Researcher: The target is a DUF7793 domain-containing protein from uncultured Aureispira sp.: MEFETKEFMVRFLDERILIMKLKDSFKRVTKEGMIDCLEKMKELTDSNANSKAVIAHIVSLYVKKDVMRVFSDEPPHEAVRCSALVSASFIARNMAGIFLKMRKRFIPNDIPMQIFNTEEAALKWVYSILDSTP

The starting design is a 75-residue minibinder: GLAEELAALVKKLDRQMDGLFEQLNKLFKRMEASGEKPEEITDPANLEEYLRLSRAMYKALDDYKAAVDEAIRRH

Predicted structure:
Amino acid sequence: MEFETKEFMVRFLDERILIMKLKDSFKRVTKEGMIDCLEKMKELTDSNANSKAVIAHIVSLYVKKDVMRVFSDEPPHEAVRCSALVSASFIARNMAGIFLKMRKRFIPNDIPMQIFNTEEAALKWVYSILDSTP
Amino acid sequence: GLAEELAALVKKLDRQMDGLFEQLNKLFKRMEASGEKPEEITDPANLEEYLRLSRAMYKALDDYKAAVDEAIRRH
Repeated sequence: MEFETKEFMVRFLDERILIMKLKDSFKRVTKEGMIDCLEKMKELTDSNANSKAVIAHIVSLYVKKDVMRVFSDEPPHEAVRCSALVSASFIARNMAGIFLKMRKRFIPNDIPMQIFNTEEAALKWVYSILDSTP
Repeated sequence: GLAEELAALVKKLDRQMDGLFEQLNKLFKRMEASGEKPEEITDPANLEEYLRLSRAMYKALDDYKAAVDEAIRRH
């Protein structure tokens, strides 16, 4: 199923995998757009009892301070077992590495998070975690 | 006390990272204006500046950890 938010498209696979991606018409993420996306993802996460995973397609063009703070300061929803960050761009993946290091300094016992260059690799990893015995 | 010292360290890190992200966003805006793709930096000067900023961000995070560890050790 696919859901539209202000700036993002959100896909919900197998009632347990949330895949978020900035709409093609947008070049930059805003704080308001990120918050709106997170509210939709919370709604979908709360819609059933399944353990969840997040796959976030990331962009490298522009990172505003307030968007970064939303990402680095927000604790994960308790139902989310892992998060994958995806980009074909080396620059975007390197920036994601910096954000994860920042997040780890403030949230040291966080869920598993990994960076991938394709959605296919991310899905494989996510399924390996979700299909594991709890 | 320790809580005040740790809060000051967080504020210092926030100022450092905000400054570095501002410089990074200026770099990306300059690249966009010249038509260079941020996904694939081709201008050697732009790549060097990006790597310098990237290294500075990692150093700020490492320095923060070291300062926190030292403050805890002193208390």

What does the site look like?

Modeller: Every structure and binding effect here is computed, and none is measured. The target offers a mostly helical surface whose hydrophobic residues include I91, M95, I98, F99, M102 and F106. It also presents charged K65, R69, D73, K101 and R105, and a loop carrying L61, Y62 and V63. The binder meets it with two helices and their connecting loop. Each candidate is built on and compared with the incumbent, the best design so far.

Researcher: Is the E32F candidate a stronger or weaker binder than the start?

Modeller: Neither, it is predicted to be about on par. This helix 1 position trades a salt bridge with target R28 for packing against target L61 and Y62, and the two may roughly cancel. The start remains the incumbent.

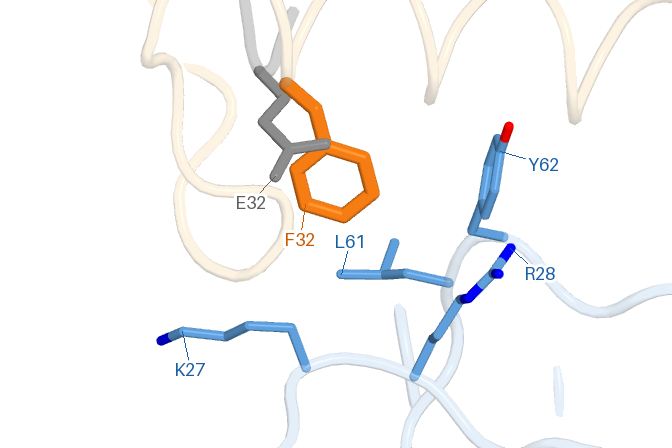
E32F, with the old side chain gray, the new one orange, and target K27, R28, L61 and Y62 blue. These views use one predicted model apiece and draw its polar contacts as dashes; a bond that most other predictions lack is treated as absent in the text.

Researcher: Does V10A/S54R bind the target more tightly?

Modeller: No, predicted binding is far weaker. In the incumbent, V10 on helix 1 touches target F106, and S54 on helix 2 hydrogen-bonds to target N94. The candidate cannot be placed reliably. Alanine may lose packing, or arginine may crowd the interface, but neither substitution can be blamed alone.

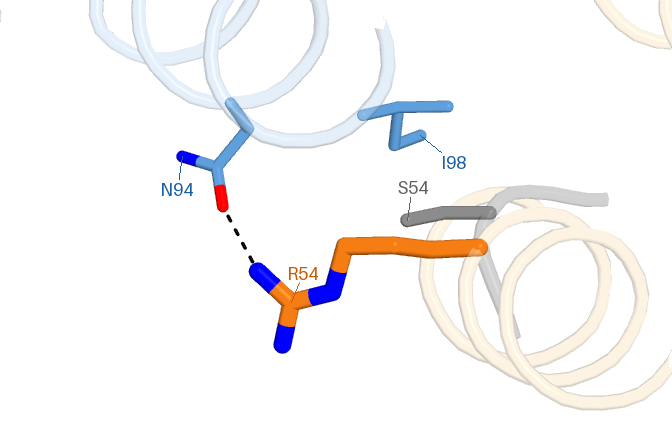
S54R beside target N94 and I98.

Researcher: Would leaving L13F off the panel mean missing a better binder?

Modeller: No, modelled binding declines. L13 on helix 1 rests against target F106. A rigid ring may fit poorly there, though the candidate has no dependable structure to confirm it.

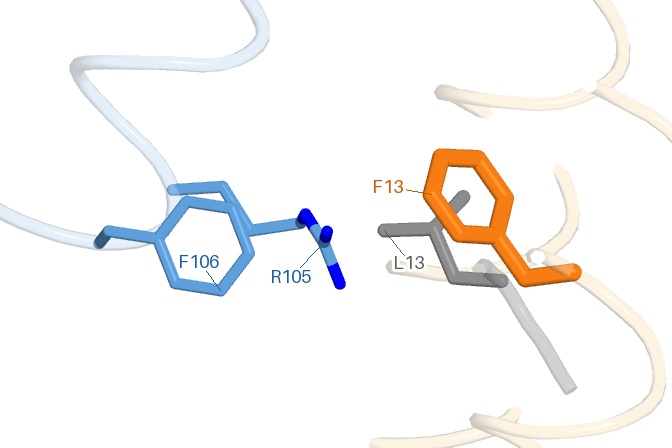
L13F beside target R105 and F106.

Researcher: Is V10R harmful or helpful to the complex?

Modeller: Helpful, by prediction. Arginine keeps valine's contact with target F106 and adds a salt bridge to target D73. Its long hydrocarbon stem and positive tip seem suited to a spot between a ring and an acid. V10R is carried forward.

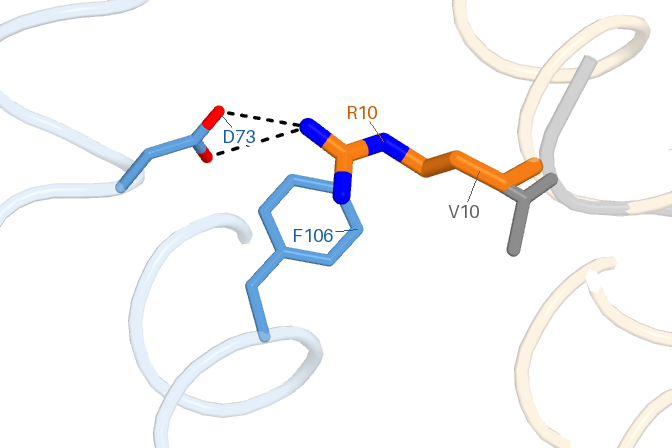
V10R with target D73 and F106.

Researcher: How does D18E change affinity?

Modeller: It probably leaves predicted affinity unchanged. Either acid on helix 1 lies against target K65, but the longer glutamate loses the salt bridge to it, suggesting that this pairing contributes little. D18 stays.

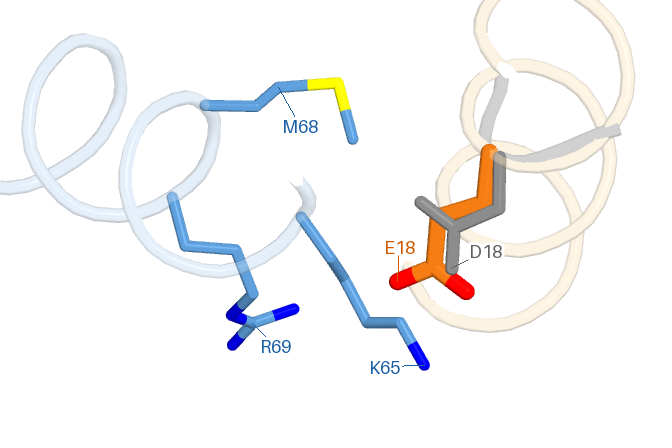
D18E near target K65, M68 and R69.

Researcher: Is N25E/E39D stronger or weaker than the incumbent?

Modeller: About level in the predictions, so neither substitution is kept. Position 25 on helix 1 still leans on target Y62, and loop position 39 retains its packing and backbone hydrogen bond with target S89. Binder M17 loses contact with target M102, at no evident net cost.

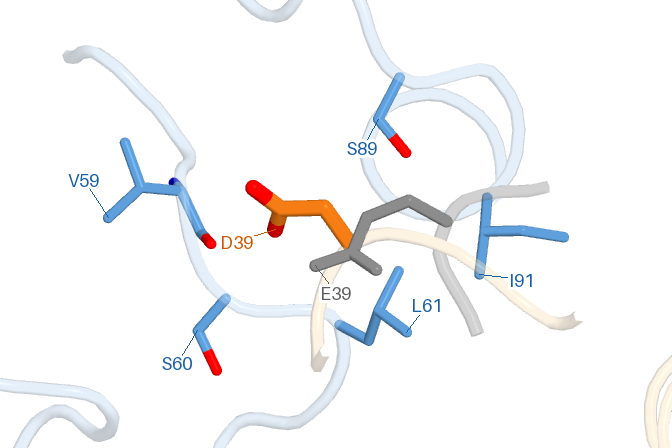
E39D among target V59, S60, L61, S89 and I91.

Researcher: Does R10E give tighter binding?

Modeller: No, computed binding is weaker. Glutamate pairs with target R105 but gives up target D73 and F106. Binder L13 shifts from F106 to R105, which also gains a salt bridge from binder D14 and loses contact with binder K65. The new pairings apparently cannot replace what arginine supplies, so R10 stays.

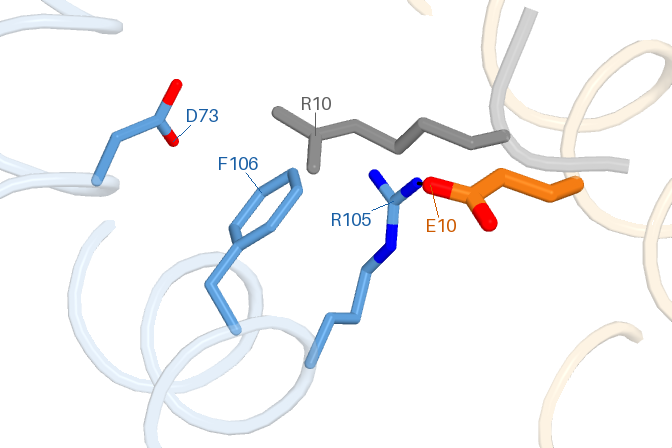
R10E with target D73, R105 and F106.

Researcher: If I skip Y58F, do I miss a better binder?

Modeller: No, it is expected to bind about the same. Removing the hydroxyl on helix 2 removes a hydrogen bond to the backbone of target I98, while the ring still covers target I98 and K101 and now meets G97. The hydroxyl looks dispensable, but the incumbent is unchanged.

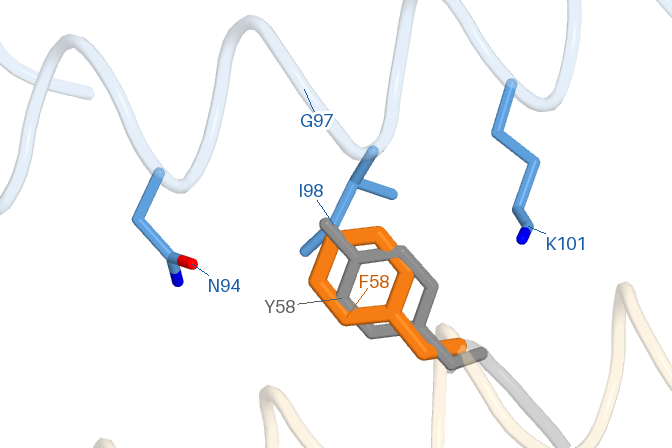
Y58F near target N94, G97, I98 and K101.

Researcher: Does Y50F help or harm the complex?

Modeller: Neither, it is modelled as roughly neutral. This helix 2 ring stays against target I91 and M95, and its hydrogen bond to target N94 becomes a packing contact. Binder M17 parts from target M102. Again the hydroxyl seems to matter little, and Y50 stays.

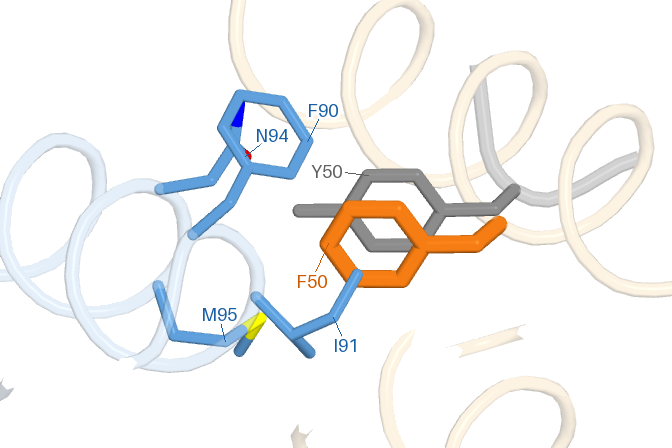
Y50F near target F90, I91, N94 and M95.

Researcher: What does E39F do to affinity?

Modeller: Probably little, according to the predictions. The binder's loop keeps its backbone hydrogen bond to target S89, and the side chain moves from S89 onto target V59, I91 and A92. Binder Y50 also settles against target N94. The contacts do not explain why the added packing brings no gain.

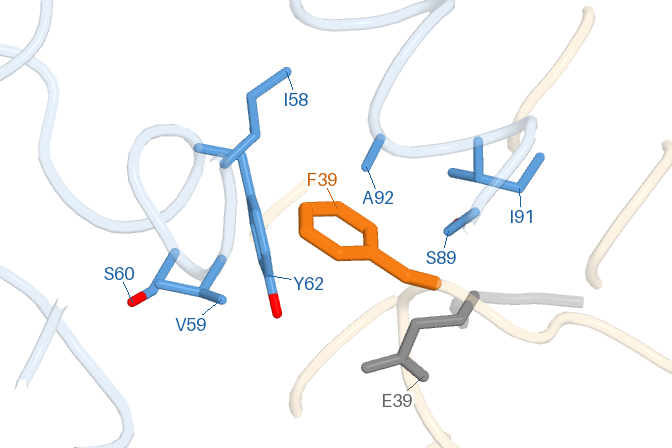
E39F with target residues including V59, S89, I91 and A92.

Researcher: Is E39N a stronger or weaker binder?

Modeller: Neither, it is predicted to match the incumbent. Asparagine hydrogen-bonds to the side chain and backbone of target S60, and the backbone bond to target S89 persists. Possibly offsetting this, packing on S89 disappears, binder R10 comes close to positive target R69, and binder M17 leaves target M102.

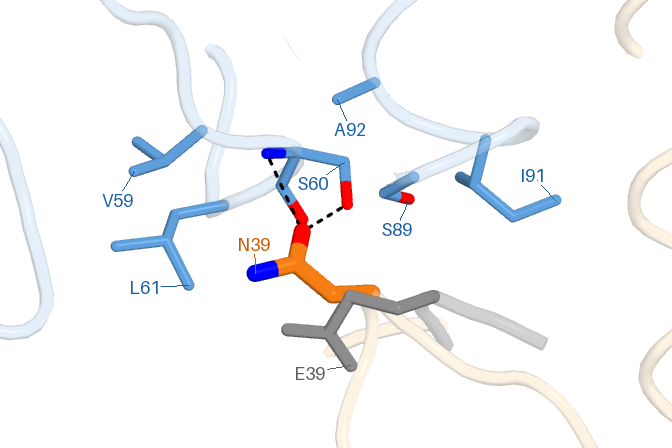
E39N with target residues including S60 and S89.

Researcher: Does E39S bind more tightly?

Modeller: No, modelled binding is essentially unchanged. The small serine no longer nestles against target S89 but preserves the backbone hydrogen bond, which needs no long side chain.

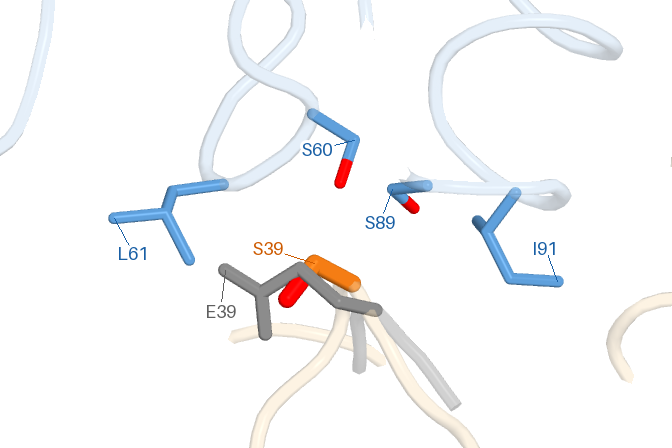
E39S near target S60, L61, S89 and I91.

Researcher: Would omitting E39Q cost me a better binder?

Modeller: No, its computed binding is about the same. Glutamine keeps both interactions with target S89 and also reaches target L61. Acidic, neutral polar and aromatic residues fare alike here, perhaps because all retain the backbone bond. E39 stays.

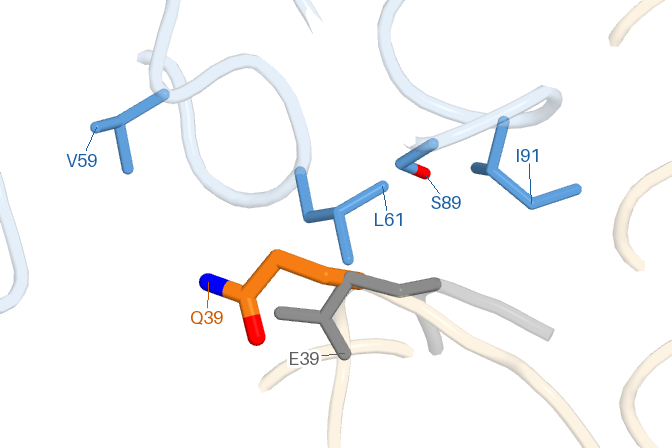
E39Q near target V59, L61, S89 and I91.

Researcher: Is the binder substitution L61A harmful or helpful?

Modeller: Very harmful, in the predictions. This helix 2 leucine lies against target K101 and M102, and with alanine no reliable complex emerges. Shortening it plausibly leaves a gap beside the methionine and the lysine's hydrocarbon stem.

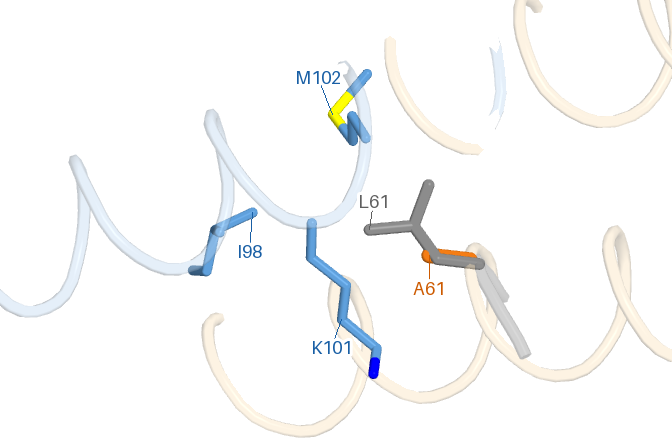
Binder L61A beside target I98, K101 and M102.

Researcher: How does Y50V affect affinity?

Modeller: It is expected to lower it sharply. Tyrosine spans target I91 and M95 and bonds to N94, whereas the valine candidate's placement is uncertain. Since phenylalanine is tolerated, the likely loss is the ring's reach and broad surface, which a short, branched side chain lacks.

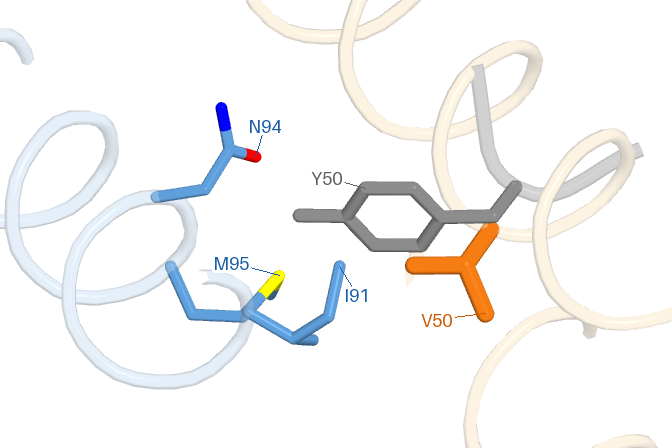
Y50V beside target I91, N94 and M95.

Researcher: Is R10H stronger or weaker than the incumbent?

Modeller: Weaker, as modelled. Histidine still touches target F106, but the salt bridge to target D73 is gone, and binder L13 loses its contact with F106. Shorter and mostly uncharged, histidine seems to share valine's limitation here.

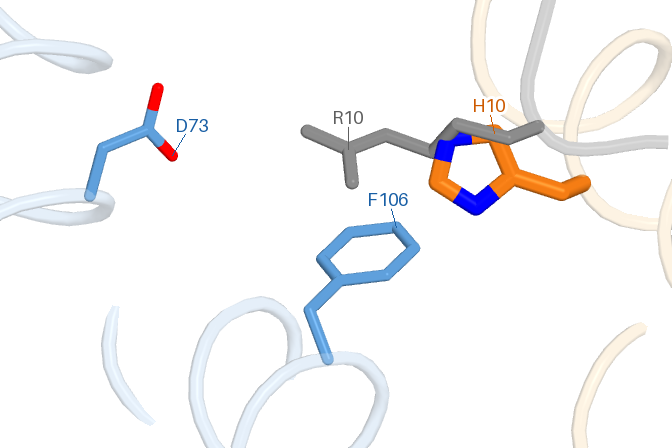
R10H with target D73 and F106.

Researcher: Does N25M/Y64M hold the target more tightly?

Modeller: No, predicted binding is far weaker. In the incumbent, N25 on helix 1 meets target Y62, and Y64 on helix 2 lies against target R105 and F106. Flexible methionines may reproduce these contacts poorly, but there is no trustworthy bound structure, and the two effects cannot be separated.

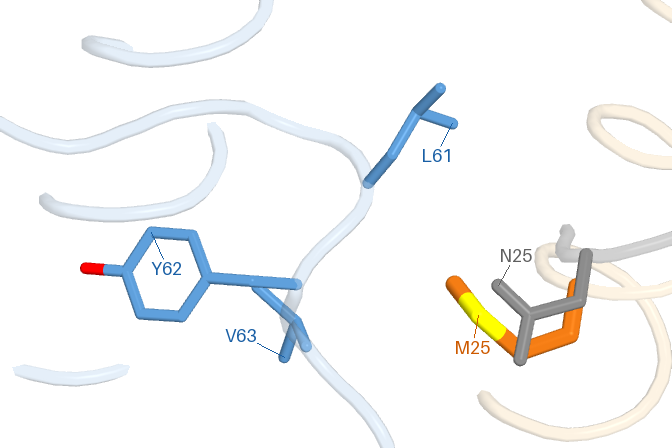
N25M beside target L61, Y62 and V63.

Researcher: Would leaving D14R off the panel mean missing a better binder?

Modeller: Yes, it is predicted to bind better. Aspartate on helix 1 forms a salt bridge with target R69. Arginine still touches R69, now as a like charge, but also pairs with target D73 and reaches F106, gains that apparently outweigh the repulsion. Elsewhere, binder L61 gains a backbone hydrogen bond to target R105, and binder Y58 loses its bond to the backbone of target I98. D14R joins V10R in the incumbent.

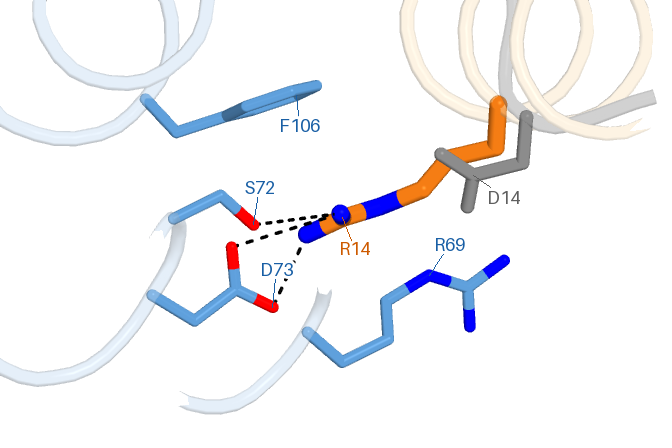
D14R with target R69, S72, D73 and F106.

Researcher: Is M57S/Y58F harmful or helpful to the complex?

Modeller: Helpful, by prediction, and both helix 2 substitutions are kept. Serine touches target I98, as methionine does. Phenylalanine gives up tyrosine's hydrogen bonds to target N94, stays against I98 and K101, and adds G97. Binder F28 gains contact with target M95. Y58F alone is neutral on an earlier incumbent, which hints at a role for M57S, but no candidate isolates it and the contacts offer no clear explanation.

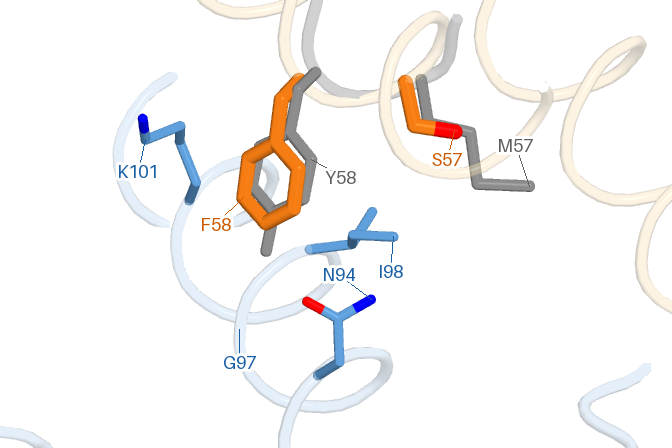
M57S/Y58F near target N94, G97, I98 and K101.

Researcher: Which design ranks best overall?

Modeller: V10R/D14R/M57S/Y58F, which has a confidently modelled interface and is predicted to bind far better than the start: GLAEELAALRKKLRRQMDGLFEQLNKLFKRMEASGEKPEEITDPANLEEYLRLSRASFKALDDYKAAVDEAIRRH

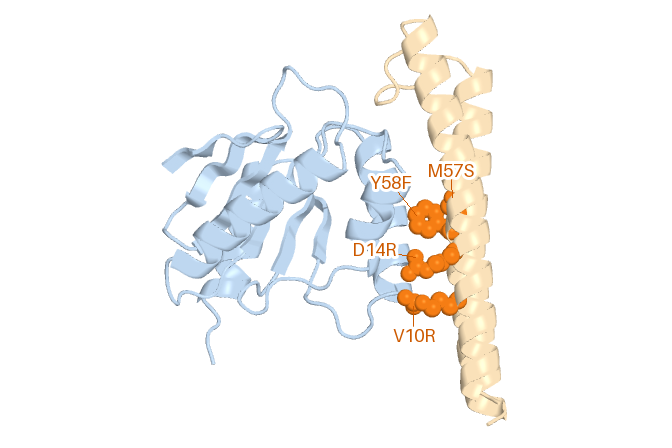
The final complex, with the target pale blue, the binder pale orange, and side chains that differ from the start as orange spheres.

Researcher: What does this target want from a binder?

Modeller: The predictions favor arginine at binder positions 10 and 14, near target D73 and F106. With both present, both touch F106 and R14 holds the salt bridge. They also favor leucine at 13 and 61, an aromatic ring at 50, and serine at 57 together with phenylalanine at 58. Binder M17, F21, L24 and F28 cover more of the hydrophobic surface, though no candidate tests them. Positions 18, 32 and especially 39 tolerate the substitutions tried, so added contacts need not improve predicted binding.

The predictions argue against shrinking binder positions 50 or 61, placing phenylalanine at 13, or replacing R10 with glutamate or histidine. They also disfavor V10A/S54R and N25M/Y64M as pairs.